Editing an antibody Fv against an Actinomycetes carrier domain-containing protein

Target sequence: MSDQPTTAPVTAESIEQALLSFLEERTKTAVPPTQDLFASGLVSSMFAMELVVHLEQHYEVAIVGADLKLDNFRTVRQMTELVLRLRDASAAVGGA

Starting antibody: VH: EVQLLESGGGLVQPGGSLRLSCAASGFTFSDSDMSWVRQAPGKGLEWVSAIFVIGGETYYADSVKGRFTISRDNSKNTLYLQMNSLRAEDTAVYYCVKDLFFLQFSDDDDVGSWGRGTTVTVSS VL: QSVLTQPPSVSEAPGQRVTIACSGSSSNIGSFYVSWYQQLPGKAPTLLIYYTRRRASGVSDRFSGSKSGTSASLAISGLQSEDEADYYCAAYDSSTRSLVFGGGTKVTVL

Backbone model:
């Protein structure tokens, strides 16, 4: 694969790996990307408040309104998808 | 309709104990994070404690840690606050509050409901 | 002293607009949503605003919330005598892992 991006890539894989590492550091537990973080008891409601901060600051996105629904934070994969959607929406507005 | 009814307040001497109750109805109690907030006479609001659905984890303000214990009985739709080693500065109206942190773990959209409060007076 | 700072009182004539400031820090308002509560004299608090801007069910569109940086604001337009109350801001604070309230602002309608 020889396709070369014009900027440093932020990809689903890179976001997912960063979030897995962040959670492993904080919970001391290896976490599959599809594991329900709340039903499993790995993430508390207060830690979820801190996750919102982490995502906003690390990826420079705003998480407001409907984006704060629990389903967007239930798994690492869902948080990865949320971050990608918010970055794409921000890039599209800024590129106009 | 969400209803929260606090009880168990009263007059108690310093060093004494009280147990507050909050009877809940109109929502799925077991799916809701619950909190206690207090208001001293003529003062503002102070968060006291919370109990979360996930893991049954409990949190306390520093001012009450070690003296107060929050708990719930989901079979009775009741939230409790056991208050030990009471001090004069614990004198307040105590409110039961549903979903004070606004993380929605259920489909219930009725967040941030408050009871009418129960009064605790700690005086010699 | 409250972690979040509010003016102790504001006053305006009926029909005018008031704003209530709520100053915090990066560990609370700067990172987390703000909620606002109305407390009518002798009553329990009721939720006005959550998620910084979203009105609770049944709350008039005369009430609006916003934030910029580490400061939040509640605005009341078309001020009416029934708006006389104490108003509190609140936010999660990650440094203390607790919910923190402002000291409250008494709104007086002149």
């Amino acid at each position: 694969m020889s396709d070369q991006p014009t900027t440093a890539p932020v990809t689903a894989e890179s976001i997912e790996q960063a979030l897995l590492s962040f959670l492993e550091e904080r919970t001391k537990t290896a976490v599959p990307p599809t594991q329900d973080l709340f039903a499993s008891g790995l993430v508390s409601s207060m830690f979820a408040m801190e996750l919102v901060v982490h995502l906003e600051q690390h990826y420079e996105v705003a998480i407001v309104g409907a984006d704060l629904k629990l389903d967007n934070f239930r798994t690492v994969r869902q948080m990865t998808e949320l971050v990608l959607r918010l970055r794409d929406a921000s890039a599209a507005v800024g590129g106009a | 309709e969400v209803q929260l009814l606090e009880s168990g307040g009263g007059l108690v001497q310093p060093g004494g104990s009280l147990r507050l109750s909050c009877a809940a109805s109109g929502f799925t109690f077991s799916d809701s994070d619950m909190s206690w907030v207090r208001q001293a006479p003529g003062k503002g609001l102070e968060w006291v404690s919370a109990i979360f659905v996930i893991g049954g984890e409990t949190y306390y303000a520093d001012s009450v840690k070690g003296r107060f214990t929050i708990s719930r009985d989901n079979s009775k739709n009741t939230l409790y606050l056991q208050m030990n080693s009471l001090r004069a500065e614990d004198t307040a109206v105590y409110y039961c509050v549903k979903d004070l942190f606004f993380l929605q773990f259920s489909d219930d959209d009725d967040v941030g409901s408050w009871g009418r409060g129960t009064t605790v007076t700690v005086s010699s | 002293q409250s972690v979040l700072t509010q003016p102790p009182s504001v006053s305006e004539a009926p029909g005018q607009r008031v704003t209530i400031a709520c100053s915090g820090s990066s560990s609370n308002i700067g990172s987390f949503y703000v909620s606002w509560y109305q407390q009518l004299p002798g009553k329990a608090p009721t939720l006005l605003i959550y998620y910084t801007r979203r009105r609770a069910s049944g709350v008039s569109d005369r009430f609006s919330g916003s934030k910029s940086g580490t400061s939040a604001s509640l605005a009341i337009s078309g001020l009416q005598s029934e708006d006389e109350a104490d108003y509190y801001c609140a936010a999660y604070d990650s440094s203390t892992r607790s919910l923190v309230f402002g000291g409250g602002t008494k709104v007086t309608v002149l």

The site on this carrier domain-containing protein combines a helical surface, including Ser45, Met46, Met49, Glu50, Val52, Val53 and Glu56, with nearby Phe38, Leu68 and Leu70 and loop residues such as Ser44 and Lys69. Antibody residues are marked heavy-chain or light-chain and numbered sequentially along each chain. All structures and outcomes here are computed predictions, untested by experiment. Each round edits the working design, the best so far, beginning with the starting antibody.

Does heavy-chain Asp33Met/Tyr59Arg weaken predicted binding, given that the aspartate has no steady contact and the tyrosine rests on target Met46? Yes, the prediction is weaker, and the edits are dropped. No reliable pose emerges, so lost methionine packing is only a possible cause.

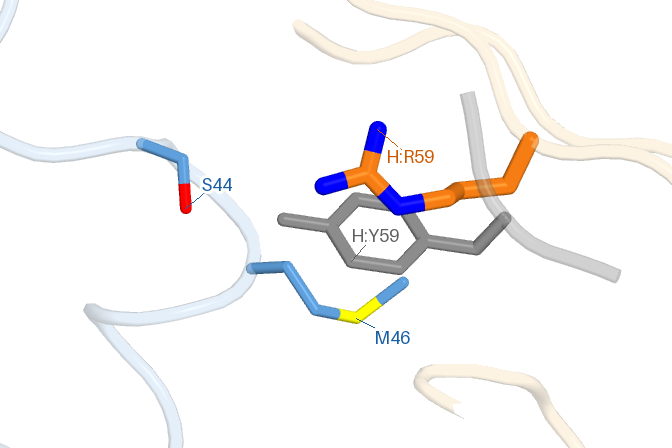
Heavy-chain Tyr59Arg near target Ser44 and Met46, with the old side chain gray, the new one orange and target residues blue. Throughout, dashed lines are the polar contacts of just the one model drawn; a bond that most other predictions lack is treated as absent in the text.

What happens to predicted affinity with light-chain Tyr33Glu/Tyr92Leu? The first tyrosine hydrogen-bonds to the backbone of target Ile63 and Val64 and lies against Val64 and Leu68; the second covers Met46 and Met49. Predicted affinity falls, and the starting design stays. The variant cannot be placed confidently, but losing two rings from a largely nonpolar surface plausibly hurts.

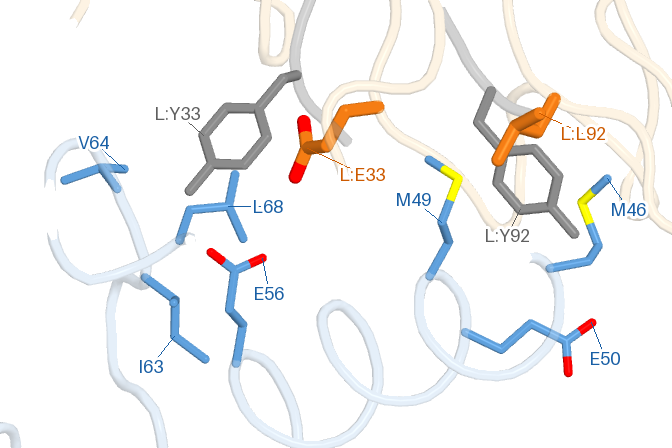
Light-chain Tyr33Glu/Tyr92Leu with target Met46, Met49, Ile63, Val64 and Leu68.

Is heavy-chain Phe52Glu/Tyr59Leu/Leu103Tyr with light-chain Ser94Phe a good or bad idea? The three heavy-chain residues together cover target Ser45, Met46 and Met49, while the serine grazes Glu50. A bad idea by prediction: binding drops, and the set is discarded. With four edits and no dependable pose, the cause cannot be singled out.

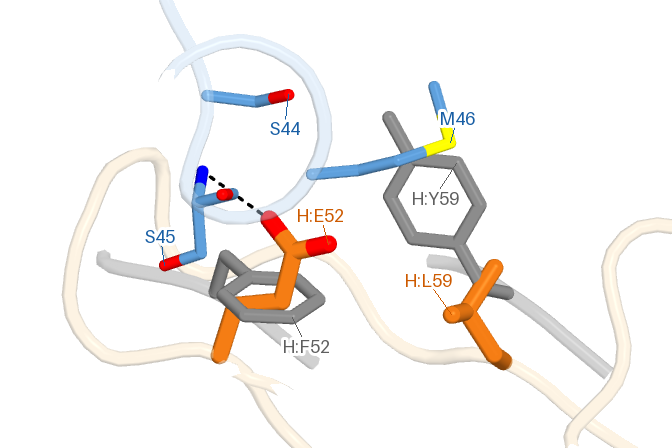
Heavy-chain Phe52Glu/Tyr59Leu with target Ser44, Ser45 and Met46.

Which direction does computed affinity move with heavy-chain Asp107Asn and light-chain Arg97Glu? The aspartate has no stable partner, and the arginine only brushes target Met46. It moves upward, and both edits enter the working design. The asparagine now grazes target Lys69 and the glutamate brushes Met46, contacts too faint to explain the gain.

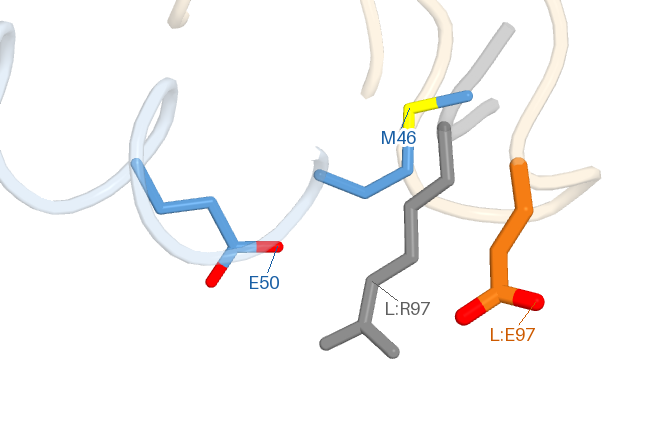
Light-chain Arg97Glu with target Met46 and Glu50.

How would a version differing only by heavy-chain Phe102Pro and light-chain Tyr33Phe compare? In the working design, the phenylalanine skims target Leu68, while the tyrosine lies against Val52 and Glu56 and hydrogen-bonds to Glu56 and the Ile63 backbone. Modelled affinity is lower, so the pair is set aside. Proline makes no steady contact, and the new ring meets target Val52 and Val53 without either hydrogen bond. Those losses may go uncompensated in this setting.

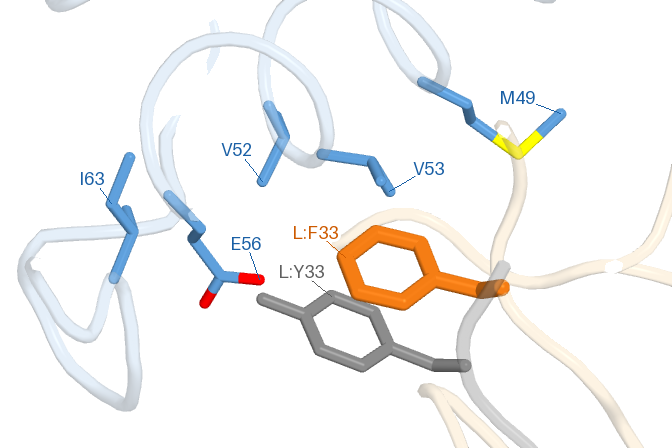
Light-chain Tyr33Phe with target Val52, Val53, Glu56 and Ile63.

Does heavy-chain Glu57Asn/Phe105Asp make a weaker predicted binder? The glutamate sits against target Ser44 and hydrogen-bonds to both the backbone and side chain of Ser45; the phenylalanine grazes Gly65. Yes, it is predicted weaker, and neither edit is kept. Asparagine retains only the side-chain bond, aspartate brushes target Lys69, and heavy-chain Trp47 gains contact with target Met46. A looser hold on the serines may contribute.

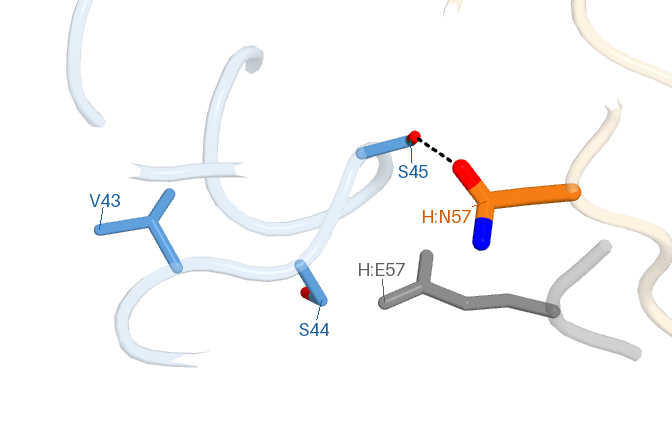
Heavy-chain Glu57Asn with target Val43, Ser44 and Ser45.

What happens when heavy-chain Glu57Ser and light-chain Tyr33Phe replace the hydrogen-bond partners of target Ser45, Glu56 and Ile63? Computed affinity falls, leaving the working design unchanged. Serine hardly reaches target Ser45, while phenylalanine keeps the packing against Val52 and Glu56. Heavy-chain Phe105 picks up target Lys69, apparently too little to offset hydrogen bonds lost in two places.

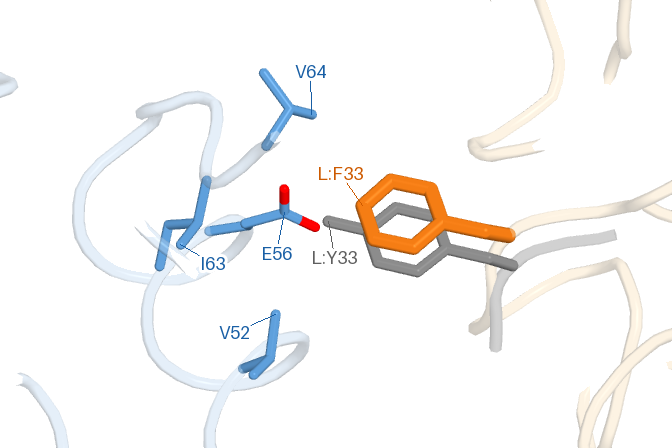
Light-chain Tyr33Phe with target Val52, Glu56, Ile63 and Val64.

Heavy-chain Val53Gly/Ile54Gly: good idea or bad? The valine has no lasting contact, and the isoleucine nestles against target Phe38 and Leu70. Bad for predicted binding, so both residues stay. No trustworthy pose results, though two glycines probably remove hydrophobic packing and loosen CDR-H2, the second heavy-chain binding loop.

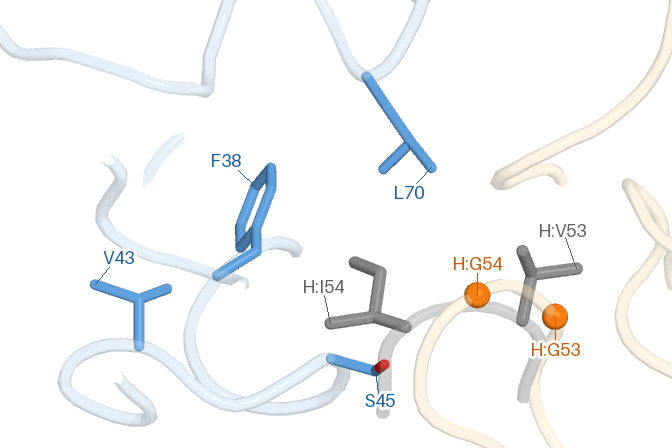
Heavy-chain Val53Gly/Ile54Gly, laid onto the earlier design's pose, with target Phe38, Ser45 and Leu70.

Which way does expected affinity go with heavy-chain Glu57Tyr and light-chain Phe32Ala? The glutamate holds target Ser44 and Ser45, and the phenylalanine spans Met49, Glu50 and Val53. It goes downward, and the pair is dropped. The pose is uncertain; losing either a hydrogen-bonding carboxylate or a broad ring could be responsible.

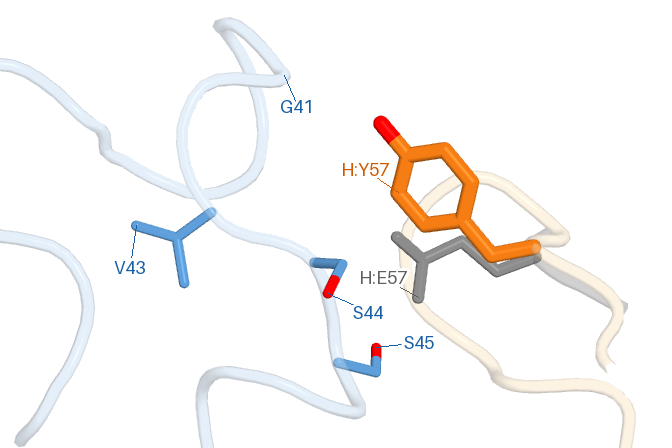
Heavy-chain Glu57Tyr with target Gly41, Val43, Ser44 and Ser45.

How would a version with heavy-chain Tyr59Asp/Phe101Leu/Asn107Thr and light-chain Gly30Val compare? Both rings touch target Met46, the phenylalanine also meets Met49, and the asparagine and glycine graze Lys69 and Gln57 respectively. Predicted affinity is lower, and nothing carries forward. The pose shifts: aspartate scarcely reaches target Met46, leucine keeps only Met46, threonine skims Gly65, and the valine backbone hydrogen-bonds to Gln57. Light-chain Tyr33 gains target Val53 but loses its bond to Ile63. Thinner methionine coverage is one plausible cause.

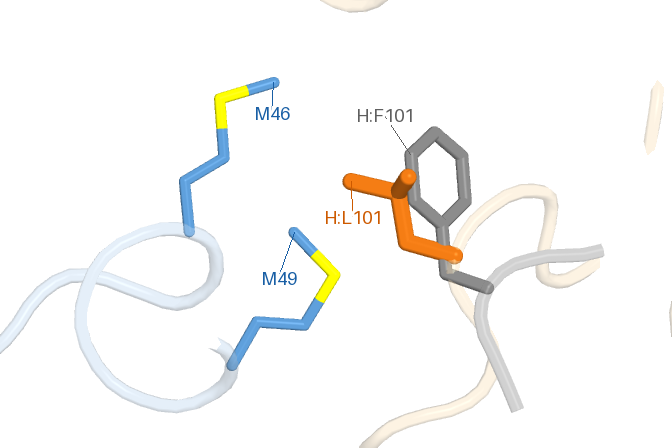
Heavy-chain Phe101Leu with target Met46 and Met49.

Does light-chain Tyr33Trp/Tyr92Trp weaken modelled binding? The first tyrosine engages target Val52, Glu56 and Ile63, the second Met46 and Met49. No, the prediction is about equivalent, and the working design stands. The first tryptophan lies on target Met49 and Val52, and the second keeps both methionines. Larger rings may make up for the lost hydrogen bonds.

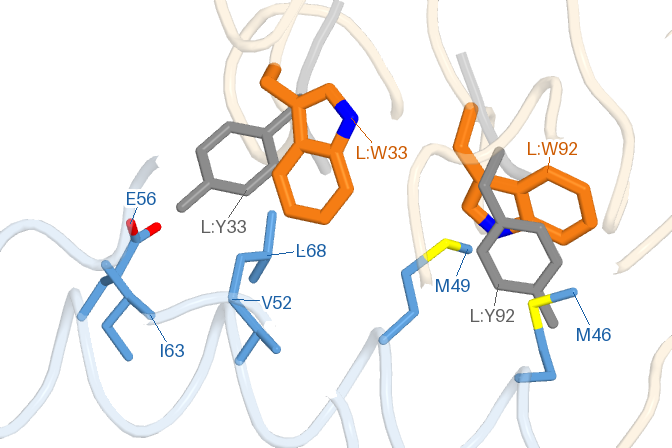
Light-chain Tyr33Trp/Tyr92Trp with target Met46, Met49, Val52 and Glu56.

What happens with heavy-chain Tyr59Lys/Phe105Asp, where the tyrosine rests on target Met46 and the phenylalanine skims Gly65? Predicted affinity falls, and both edits are discarded. Lysine still lies against target Met46, but aspartate finds no steady partner, and heavy-chain Glu57 loses a hydrogen bond to target Ser45. A charged replacement may suit one or both positions less well than a ring.

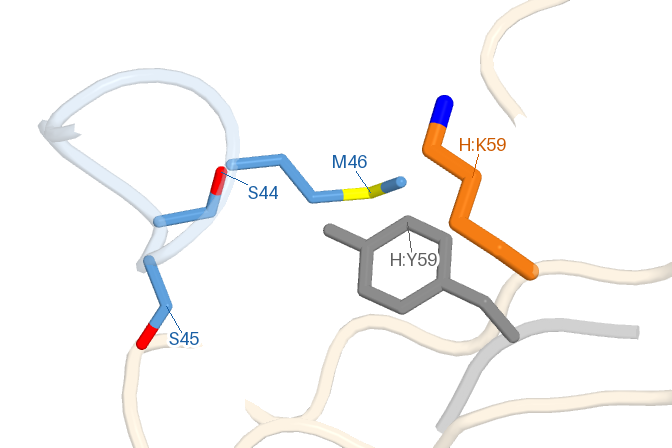
Heavy-chain Tyr59Lys with target Ser44, Ser45 and Met46.

Is heavy-chain Asp99Glu/Phe105Tyr/Asn107Asp with light-chain Tyr33Phe a good or bad idea? The old aspartate has no steady contact, the phenylalanine and asparagine graze target Gly65 and Lys69, and the tyrosine engages Val52, Glu56 and Ile63. A good idea by prediction: affinity rises, and all four edits join the working design, restoring the original heavy-chain Asp107.

Light-chain Phe33 covers target Val52, Val53 and Glu56, heavy-chain Tyr105 brushes target Lys69, and neither new acid makes stable contact. Target Met49 trades heavy-chain Leu103 for heavy-chain Phe52 and Phe102, while target Met46 trades heavy-chain Phe52 and Phe101 for light-chain Phe32. This repacking may explain the gain. Since light-chain Tyr33Phe also appears in two losing rounds, the accompanying edits seem to matter.

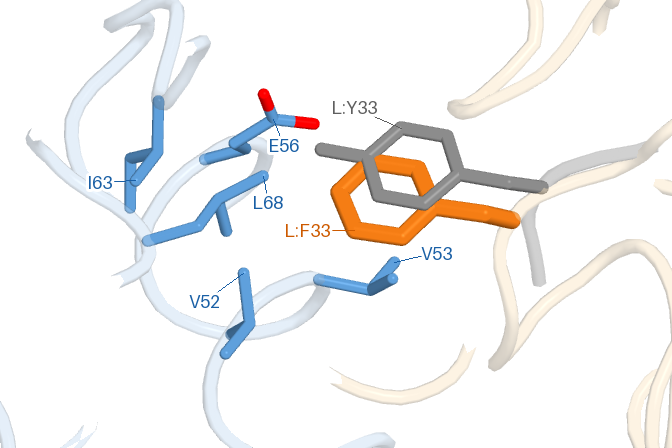
Light-chain Tyr33Phe with target Val52, Val53, Glu56, Ile63 and Leu68.

Which direction does computed affinity take with heavy-chain Ser106Trp and light-chain Phe32Gln? The serine just reaches target Lys69, and the phenylalanine covers Met46, Met49 and Glu50. Downward, so neither is kept. Tryptophan settles on target Gly65, and glutamine touches and hydrogen-bonds to Glu50 but leaves both methionines. Heavy-chain Phe52 moves from target Met49 to Met46, while light-chain Phe33 and Tyr92 lose target Glu56 and Met49 respectively. The new polar contact probably cannot repay the lost packing.

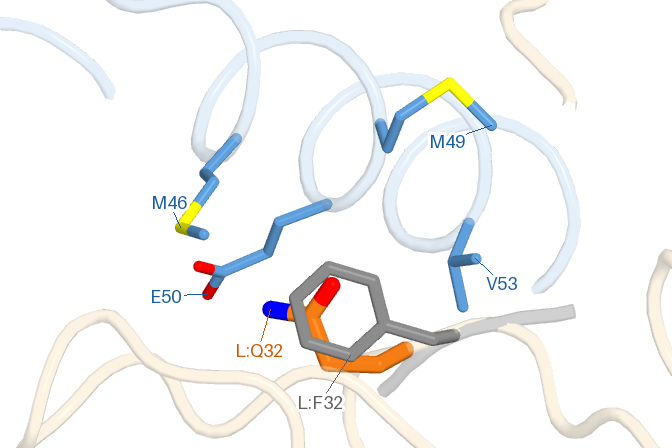
Light-chain Phe32Gln with target Met46, Met49, Glu50 and Val53.

How would a version with heavy-chain Phe102Pro and light-chain Ala56Pro compare? The phenylalanine now sits among target Ala48, Met49, Val52 and Phe73, and the alanine has no steady contact. Modelled affinity is higher, and both edits are kept. The heavy-chain proline meets target Met49 and Leu68, while the light-chain proline has no stable partner. Target Ser45 gains a hydrogen bond with the heavy-chain Ile54 backbone and packing from heavy-chain Phe101, and heavy-chain Leu103 reaches target Phe38. Proline may stabilize a useful loop shape here, but neither edit is isolated, and the heavy-chain edit also belongs to an earlier losing pair.

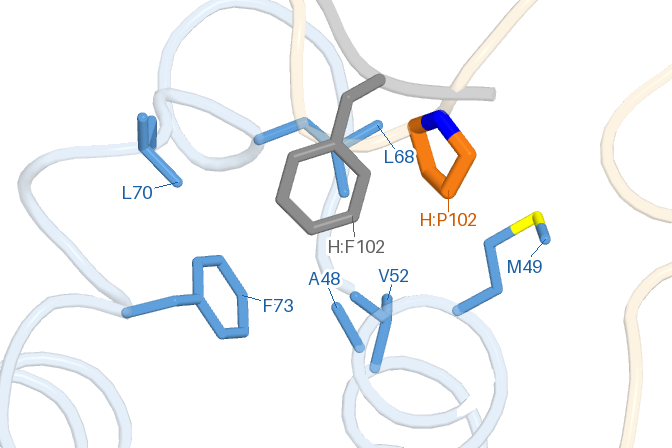
Heavy-chain Phe102Pro with target Ala48, Met49, Val52, Leu68 and Phe73.

This working design is the best overall, predicted to be far better than the start, with moderate confidence in its interface. It carries heavy-chain Asp99Glu/Phe102Pro/Phe105Tyr and light-chain Tyr33Phe/Ala56Pro/Arg97Glu.

Final antibody: VH: EVQLLESGGGLVQPGGSLRLSCAASGFTFSDSDMSWVRQAPGKGLEWVSAIFVIGGETYYADSVKGRFTISRDNSKNTLYLQMNSLRAEDTAVYYCVKELFPLQYSDDDDVGSWGRGTTVTVSS VL: QSVLTQPPSVSEAPGQRVTIACSGSSSNIGSFFVSWYQQLPGKAPTLLIYYTRRRPSGVSDRFSGSKSGTSASLAISGLQSEDEADYYCAAYDSSTESLVFGGGTKVTVL

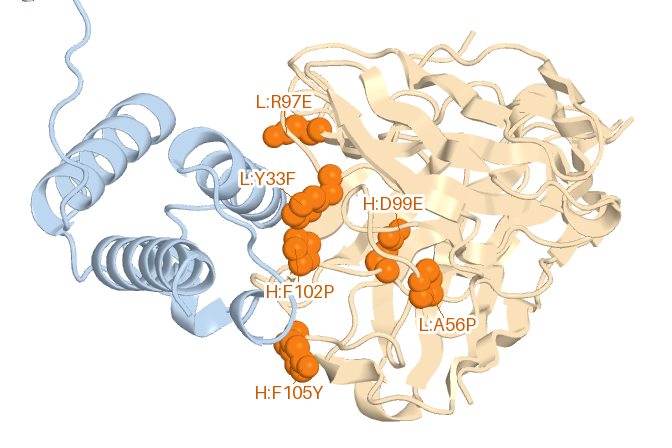
The whole final complex, with the target pale blue, the antibody pale orange and side chains that differ from the start as orange spheres.

The predictions favor aromatic cover over target Met46 and Met49, supplied by heavy-chain Phe52, Tyr59 and Phe101 and light-chain Phe32 and Tyr92. They also favor a ring at light-chain position 33 against target Val52, with the hydroxyl dispensable in some combinations. Branched nonpolar heavy-chain Ile54 and Leu103 cover target Phe38 and Leu70, and heavy-chain Glu57 offers a carboxylate to target Ser45. Proline at heavy-chain position 102 appears to fit only in suitable surroundings.

The predictions disfavor combinations that swap the interface rings for charged, polar or smaller side chains at the methionines, replace heavy-chain Glu57, or strip heavy-chain Val53 and Ile54 to glycine. Because every round combines edits, each single-position preference remains an inference.